# Nanobody variants against a HIT family protein

Target, a HIT family protein from Actinomycetes: MLLPVRWPRAQRRPVQACMRIRINASLGLPKLARVVTLLTSTKGSRPMPASSPPAGCLFCQSTNAELNKIVADNKTCYARWDNFPASDGHLEIVPKRHVVSFFELTPEEVQDAYALMVEAREAVAKRWNAQGYTIGVNEGRAAGRTVDHLHIHLIPRYFGDVPDPRGGVRRILPDCDPDSWAKPRREPVGSTI

Starting nanobody (VHH), numbered sequentially along the chain: QVQLVESGGALVQPGGSLRLSCAASGRVFSIISVRWYRQAPGKEREWVAYILFVSGFILYEDSVKGRFTISRDDARNTVYLQMNSLKPEDTAVYYCAALAIDDGGIDTYWGQGTQVTVSS

Backbone model:
């Protein structure tokens, strides 16, 4: 359980709370979007032990305006503003069907998701003058998935939002060397020559 | 604020045609897209069609594809839904909605709806 950091006064939640680790490590600690309270489980969860927690999926409740600030929708997907935005205009594209994996989307859902992404990006570009975008999915627990309903992040980027943006998505692995392409490649495992 | 007004709903026989209009007024910096929805009595509202303004990209719900055409007239700030080969199952209140940027940010604006009835 992550405690709300004096929300909404935590809108100025101290950069030190996130940055205290950054300062010691010279950056690198990824900002976590948020940790969902484990008091509830999704409707599609496996059968529970005798005292299972209440069921509920944030993203399945697309019509609940207290949980989801909707940007737009179409037949199979919707776009919503992130509750804990990493940047101005951070949003997600979410299938209305409870599906966990990006790779389980139907062709129709893929087309609908892309169409919403294009529309949402246009709105974000005009509203905040975003200069770039990081787009991605935390597929699987090893990649940091915490909610078992697919959501595709669109994170607007702005010059100066980090000191060195090179590496892009590689930076989610903190030992990334953005100049590794200009150096001799580490030999592949099992090289014989 | 952006205000949307739908018009053109009427009673029509099966096989007939109607053109709905969605006229926008008020102050807006940009309209991003316009959608048409419909809601039949006792049913959930369903998406029908949309147009993205920057590119002219259009999508239709499968049951109306080939029969309905969305278009726009920028001089009149109006989006149209031309409905041909109408069927009784097209009977619904039709709503337009616009995703727009105004003084308050990015919001969706809804019209009040126009009734379309298809019956013998």
């Amino acid at each position: 359980m992550l405690l709300p950091v004096r929300w909404p006064r935590a809108q100025r939640r101290p950069v030190q709370a996130c940055m205290r680790i950054r300062i010691n490590a010279s950056l690198g600690l990824p900002k976590l979007a948020r940790v969902v309270t484990l008091l509830t489980s999704t409707k599609g969860s496996r059968p529970m032990p005798a005292s299972s927690p209440p069921a509920g999926c944030l993203f399945c409740q697309s019509t609940n305006a207290e949980l989801n600030k909707i940007v737009a929708d179409n037949k199979t997907c919707y776009a919503r503003w992130d509750n804990f935005p990493a940047s101005d205009g951070h949003l997600e594209i979410v299938p209305k069907r409870h599906v966990v994996s990006f790779f389980e989307l139907t062709p129709e859902e893929v087309q609908d998701a892309y169409a919403l992404m294009v529309e949402a990006r246009e709105a974000v570009a005009k509203r905040w003058n975003a200069q770039g975008y990081t787009i991605g999915v935390n597929e699987g627990r090893a990649a940091g998935r915490t909610v078992d309903h697919l959501h595709i992040h669109l994170i607007p980027r702005y010059f100066g939002d980090v000191p060195d943006p090179r590496g892009g998505v590689r930076r989610i692995l903190p030992d990334c060397d953005p100049d590794s392409w200009a150096k001799p490649r580490r030999e592949p495992v099992g090289s014989t020559i | 604020q952006v205000q949307l007004v739908e018009s053109g709903g009427a009673l029509v026989q099966p096989g007939g045609s109607l053109r709905l209009s969605c006229a926008a007024s008020g102050r807006v910096f940009s309209i991003i897209s316009v959608r048409w929805y419909r809601q039949a009595p006792g049913k959930e509202r369903e998406w029908v069609a949309y147009i993205l303004f920057v590119s002219g990209f259009i999508l239709y719900e499968d049951s109306v594809k080939g029969r309905f055409t969305i278009s726009r007239d920028d001089a009149r700030n109006t989006v149209y839904l031309q409905m041909n080969s109408l069927k009784p199952e097209d009977t619904a209140v039709y709503y337009c909605a616009a995703l727009a940027i105004d003084d308050g940010g990015i919001d969706t604006y809804w019209g009040q709806g126009t009734q379309v009835t298809v019956s013998s």

The structures and binding effects described here are plausible, but they come from computation and have not been measured.

## Val54 to Ile, Ile101 to Val

With Val54 to Ile in CDR2 and Ile101 to Val in CDR3, predicted affinity is essentially unchanged, and the starting design is kept. Ile54 rests against target Glu122, as valine does. Val101 retains the contact with target Lys126 and adds Arg127. The pose shifts and binder Tyr50 gains a hydrogen bond to target Glu119, with no net benefit.

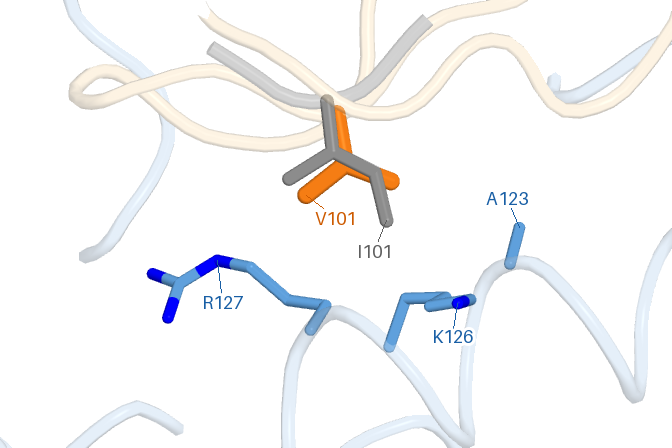
Ile101 to Val, with the old side chain gray, the new one orange and target Ala123, Lys126 and Arg127 blue. The close-ups each come from a single predicted structure, whose polar contacts are dashed; the text counts only contacts that most of the models share.

## Val54 to Ser, Phe57 to Ile, Ile101 to Val

Combining Val54 to Ser, Phe57 to Ile and Ile101 to Val is favored by the calculation and gives the best design so far. In a shifted pose, Ser54 replaces a nonpolar contact with a hydrogen bond to target Glu122, plausibly a better match for a carboxylate. Binder position 57 gives up a marginal contact with target Ala115, and Val101 again meets target Lys126 and Arg127. Since Val101 also appears in the neutral first variant, the CDR2 mutations are the likelier source of the gain.

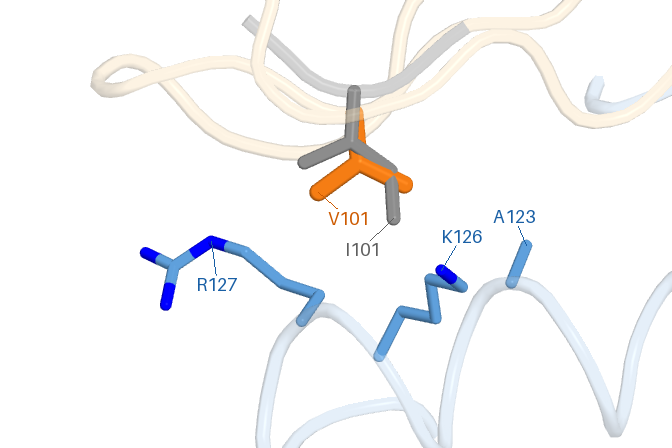
Ile101 to Val beside target Ala123, Lys126 and Arg127.

## Ile32 to Glu, Gly105 to Glu

Predicted affinity falls sharply with Ile32 to Glu in CDR1 and Gly105 to Glu in CDR3, so neither is kept. Ile32 lies against Ala123 and Lys126 on a target helix, while Gly105 only grazes target Arg127. The variant has no reliably modelled pose. Burying a charge at position 32 may cost more than the nearby basic residues repay.

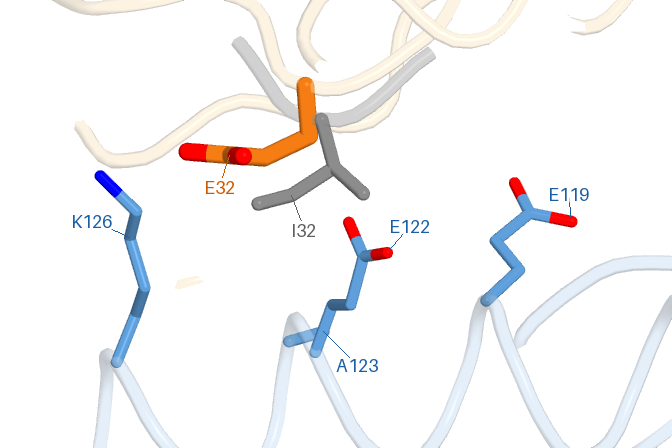
Ile32 to Glu with target Glu119, Glu122, Ala123 and Lys126.

## Ile32 to Phe, Val101 to Ser

The variant with Ile32 to Phe and Val101 to Ser is predicted to bind much more weakly and is dropped. Both original side chains touch target Lys126, with Ile32 also on Ala123 and Val101 on Arg127. No dependable complex emerges. A bulky ring and a small hydroxyl could each disturb this aliphatic packing.

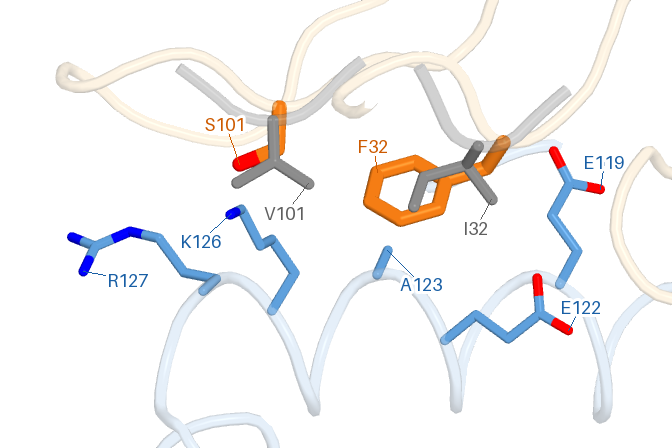
Ile32 to Phe and Val101 to Ser near target Ala123, Lys126 and Arg127.

## Leu99 to Tyr

Leu99 to Tyr, alone in CDR3, is strongly disfavored by the calculation, and leucine stays. Leu99 fits against target Val71 and Glu119, whereas the tyrosine variant cannot be placed with confidence. The site probably lacks room for a larger, rigid side chain with a polar tip.

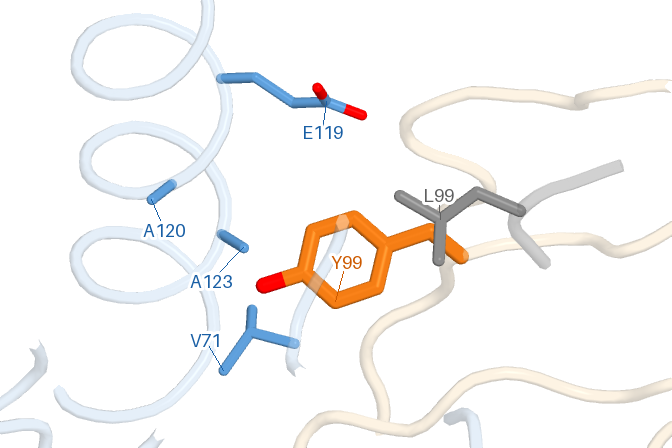
Leu99 to Tyr among target Val71, Glu119, Ala120 and Ala123.

## Ser54 to Lys

Predicted affinity rises greatly with Ser54 to Lys, making this the best design so far. In place of serine's hydrogen bond to target Glu122, Lys54 lies against Glu122 and Gln11, and its backbone hydrogen-bonds to that of Gln11. A long, positive side chain probably suits the acidic surroundings. Binder Leu52 and Ile57 also gain contact with target Val118, although some packing is lost elsewhere, including binder Leu99 on target Val71.

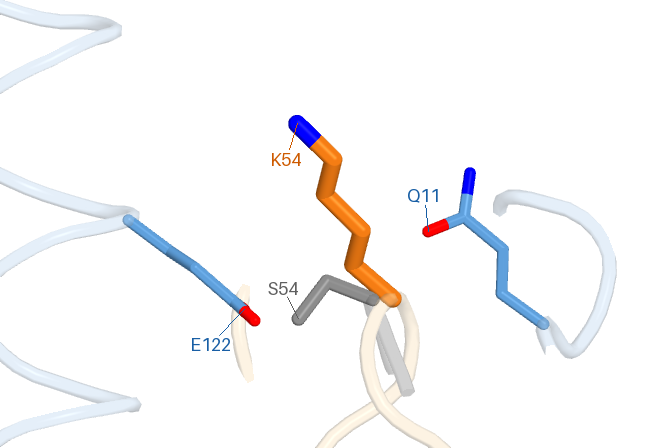
Ser54 to Lys with target Gln11 and Glu122.

## Ile31 to Phe, Gly56 to His, Leu99 to Tyr

Computed binding goes down steeply with Ile31 to Phe, Gly56 to His and Leu99 to Tyr, and the set is discarded. Ile31 normally touches target Val5 and Trp7, Leu99 touches target Glu119, and Gly56 has no regular partner. The new pose is uncertain. Tyr99 is damaging alone and could explain the loss, so little is learned about the other two.

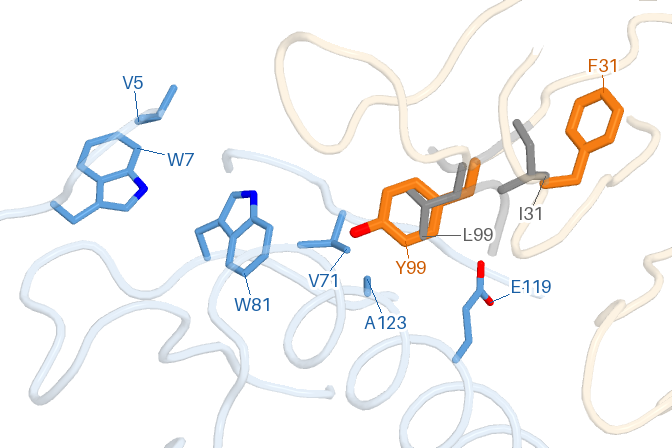
Leu99 to Tyr and Ile31 to Phe with target Val5, Trp7, Val71 and Glu119.

## Val28 to Thr, Phe29 to Asp

Val28 to Thr and Phe29 to Asp, both in CDR1, leave computed binding about level and are not adopted. As the pose shifts, Thr28 loses valine's backbone hydrogen bond with target Leu3 and its contact with Val5. Position 29 leaves target Met1 and Leu2 for a backbone hydrogen bond to Lys126. The new bond may offset the losses, or these contacts with the target's N-terminal loop may contribute little.

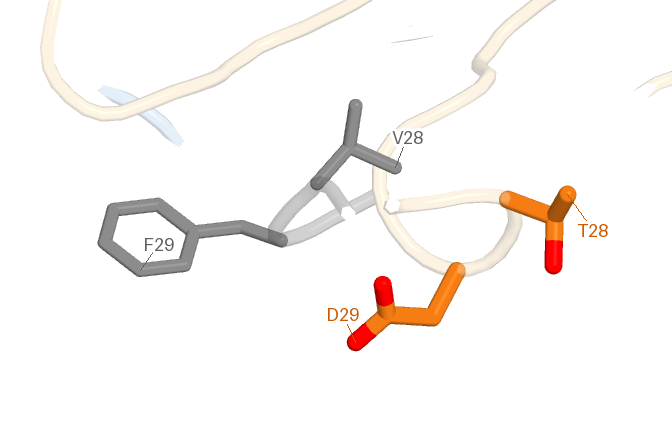
Phe29 to Asp and Val28 to Thr, with no target residue near enough to draw.

## Phe29 to Ile, Thr108 to Leu

With Phe29 to Ile and Thr108 to Leu, the nanobody is predicted to bind more tightly and becomes the best design so far. Ile29 keeps the contact with target Leu2 but not Met1, and Leu108 in CDR3 only brushes target Val71, as threonine does. These contacts do not explain the gain. It may be indirect, since binder Tyr50 now packs against target Glu119, and binder Glu61 against target Lys75.

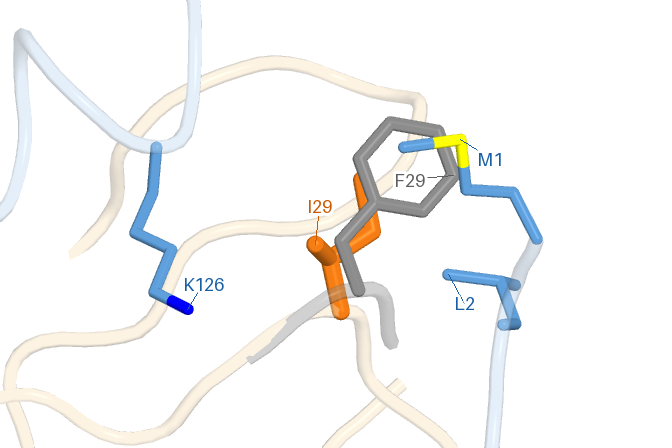
Phe29 to Ile with target Met1, Leu2 and Lys126.

## Val28 to Thr, Ile32 to Val, Asp107 to Asn

Predicted affinity decreases with Val28 to Thr, Ile32 to Val and Asp107 to Asn, so none is carried forward. Ile32 now spans target Glu119, Glu122 and Ala123, while the shorter valine meets Ala123 and Lys126. Thr28 again lets go of target Leu3 and Val5, and position 107 has no lasting contact either way. A poorer fit on the helix is a possible cause, though not an isolated one.

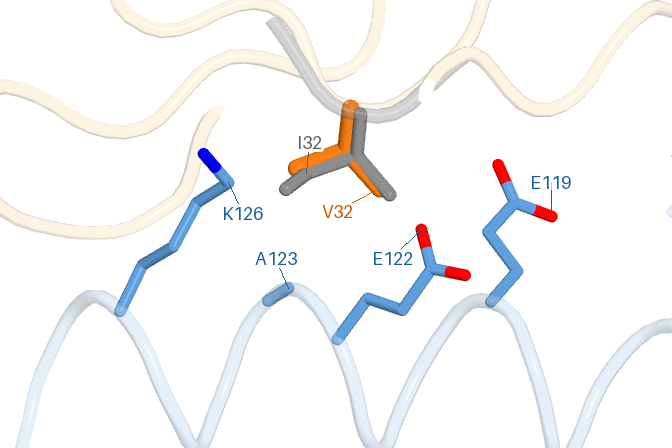
Ile32 to Val beside target Glu119, Glu122, Ala123 and Lys126.

## Val28 to Thr, Ile32 to Phe, Lys54 to Ser

Together, Val28 to Thr, Ile32 to Phe and Lys54 to Ser are heavily disfavored by the calculation and are set aside. Phe32 finds room against target Glu122, Ala123 and Lys126, but in a shifted pose and without Glu119. Ser54 hydrogen-bonds to target Glu122 but loses Gln11, and Thr28 is disengaged. Undoing the favorable lysine mutation probably accounts for a good part of the drop.

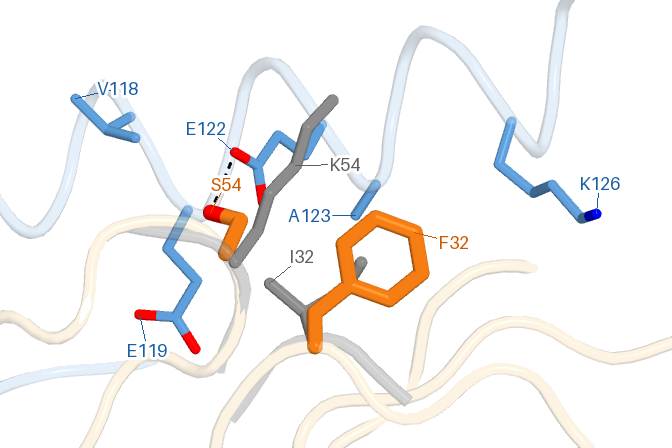
Ile32 to Phe and Lys54 to Ser along target Val118, Glu119, Glu122, Ala123 and Lys126.

## Leu99 to Glu

Leu99 to Glu makes predicted affinity fall a long way and is not retained. Leucine lies against target Glu119, so glutamate would likely put two negative charges together in a sheltered spot. The variant yields no trustworthy pose in which to check this.

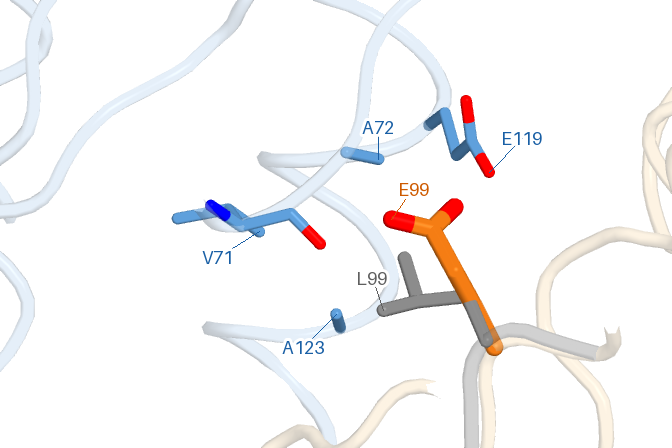
Leu99 to Glu near target Val71, Ala72, Glu119 and Ala123.

## Gly26 to Glu, Phe53 to Leu, Lys54 to His

Computed binding goes down with Gly26 to Glu, Phe53 to Leu and Lys54 to His, and the best design so far stands. Glu26 loses glycine's backbone hydrogen bond with target Val5, and Leu53 loses the ring's contacts with target Trp7 and Pro8. His54 leaves target Gln11 and hardly reaches Glu122. All three positions thus release the N-terminal loop as the pose shifts, and their shares of the loss cannot be separated.

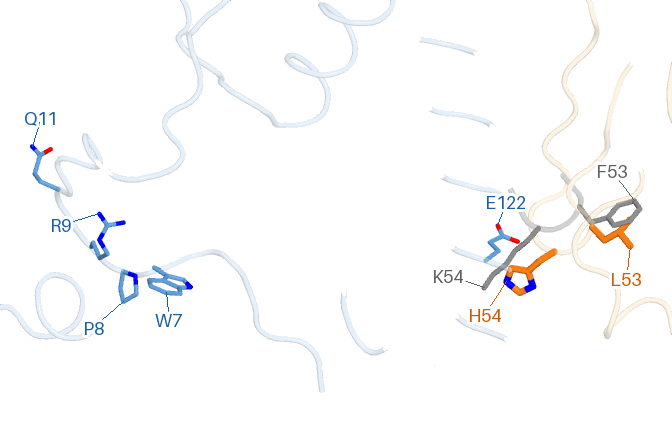
Lys54 to His and Phe53 to Leu with target Trp7, Pro8, Arg9, Gln11 and Glu122.

## Ser33 to Met

With Ser33 to Met in CDR1, the nanobody is predicted to bind far more weakly, so serine remains. Ser33 sits against target Glu119 and hydrogen-bonds to it. Methionine removes the hydroxyl and adds bulk, either of which could explain why no convincing complex is found.

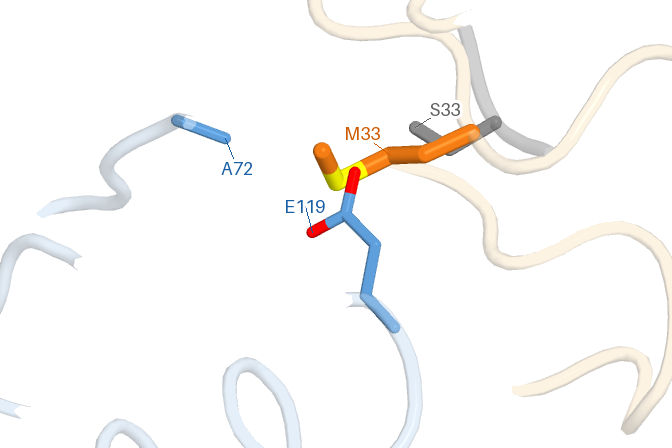
Ser33 to Met beside target Ala72 and Glu119.

## Ile32 to Asn, Leu59 to Val

Predicted affinity decreases greatly with Ile32 to Asn and Leu59 to Val, and both are dropped. The variant's pose is unresolved. Asparagine may be too polar to replace Ile32 around target Ala123, and valine in CDR2 may fall short of Leu59's partner, target Gln111.

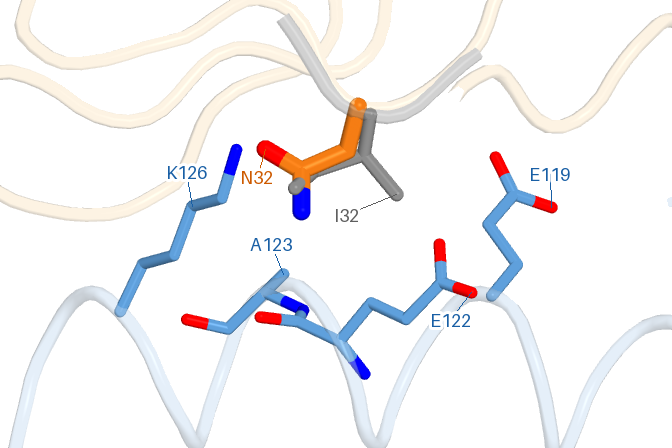
Ile32 to Asn with target Glu119, Glu122, Ala123 and Lys126.

## Ile106 to Leu

Ile106 to Leu in CDR3 is disfavored by the calculation, and isoleucine stays. Both isomers touch target Trp81, Ala123 and Arg127, but with leucine the pose shifts. Binder Ile32 loses target Glu119, and binder Tyr50 loses its hydrogen bond and packing with target Asn74. Branching at position 106 seems to influence how the rest of the interface seats.

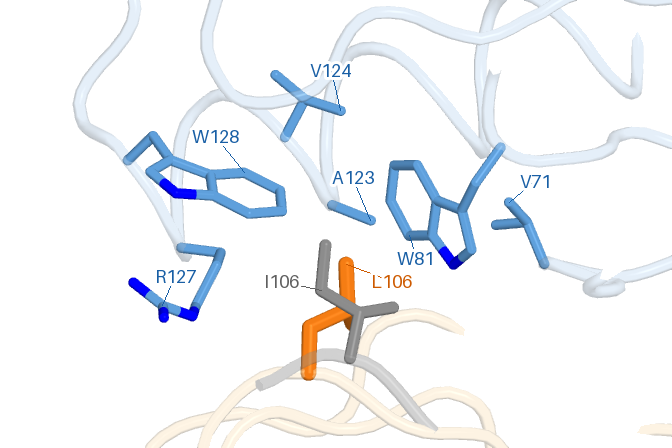
Ile106 to Leu among target Trp81, Ala123, Arg127 and Trp128.

## Val28 to Thr, Leu52 to Tyr, Leu99 to Tyr

For Val28 to Thr, Leu52 to Tyr and Leu99 to Tyr, computed binding goes down sharply, and none is kept. Beforehand, Val28 holds target Leu3 and Val5, both leucines touch target Glu119, and Leu52 also meets target Val118. Afterwards there is no reliable pose. Tyr52 might add crowding, but Tyr99 alone could account for the result.

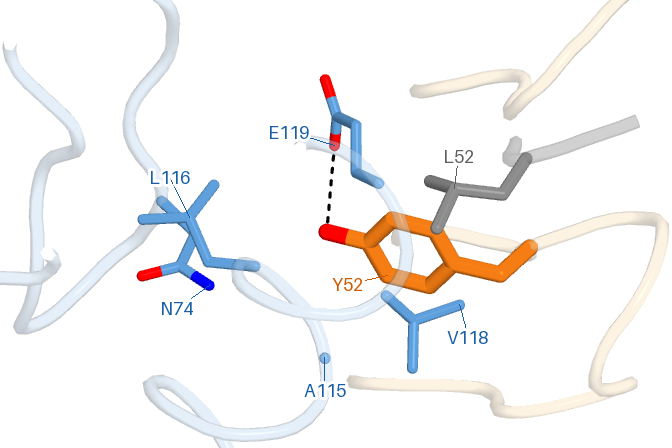
Leu52 to Tyr near target Asn74, Ala115, Leu116, Val118 and Glu119.

## Val28 to Ile, Ile29 to Phe, Gly104 to Arg

Predicted affinity falls with Val28 to Ile, Ile29 to Phe and Gly104 to Arg, so the variant is not adopted. In the altered pose, position 28 loses target Leu3 and Val5, and position 29 loses target Leu2. Neither residue at position 104 makes a stable contact. Phe29 does reach the target in earlier designs, so the detachment may reflect the combination.

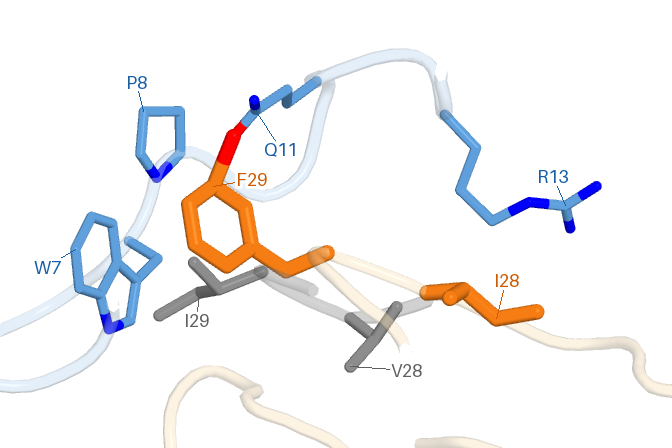
Val28 to Ile and Ile29 to Phe with target Trp7, Pro8, Gln11 and Arg13.

## The best design and what the predictions favor

The best design overall: QVQLVESGGALVQPGGSLRLSCAASGRVISIISVRWYRQAPGKEREWVAYILFKSGIILYEDSVKGRFTISRDDARNTVYLQMNSLKPEDTAVYYCAALAVDDGGIDLYWGQGTQVTVSS

Relative to the start, it carries Phe29 to Ile, Val54 to Lys, Phe57 to Ile, Ile101 to Val and Thr108 to Leu. It is predicted to bind far more tightly, with a confidently modelled interface.

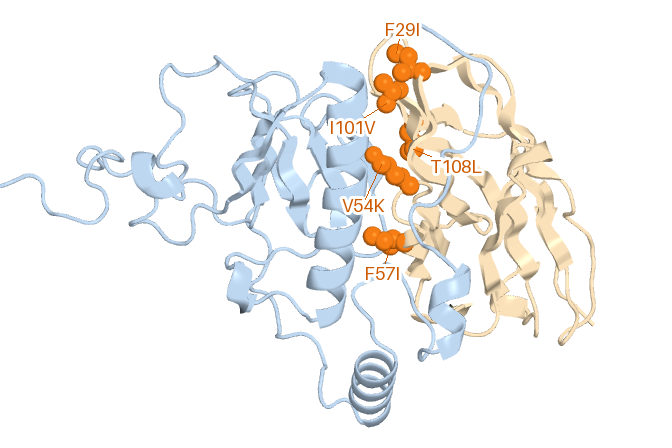
The final complex, with the target pale blue, the binder pale orange and side chains that differ from the start as orange spheres.

The predictions favor a close fit to the target helix from Ala115 to Arg127. At its center, target Glu119 takes a hydrogen bond from the binder's small Ser33 and a salt bridge from Arg35, flanked by aliphatic Ile32, Leu52 and Leu99. Binder Val101 and Ile106 cover target Ala123 and Arg127, with isoleucine preferred to leucine at 106. At binder position 54, lysine is the best residue tried, linking target Glu122 and Gln11.

Around this core, binder Arg35, Tyr37, Trp47 and Tyr50 engage the target from Asp73 to Lys75, though no variant tests them. CDR1 and binder Phe53 hold the target's N-terminal loop through backbone hydrogen bonds and nonpolar packing, but one variant loses part of this at no predicted cost.

The calculation most clearly disfavors tyrosine or glutamate at binder position 99 and methionine at 33. Every replacement of Ile32 also fares worse, although always alongside other mutations. Overall, the predictions favor keeping added bulk and negative charge away from target Glu119, preserving the aliphatic packing along the helix, and placing a long, positive side chain beside target Glu122.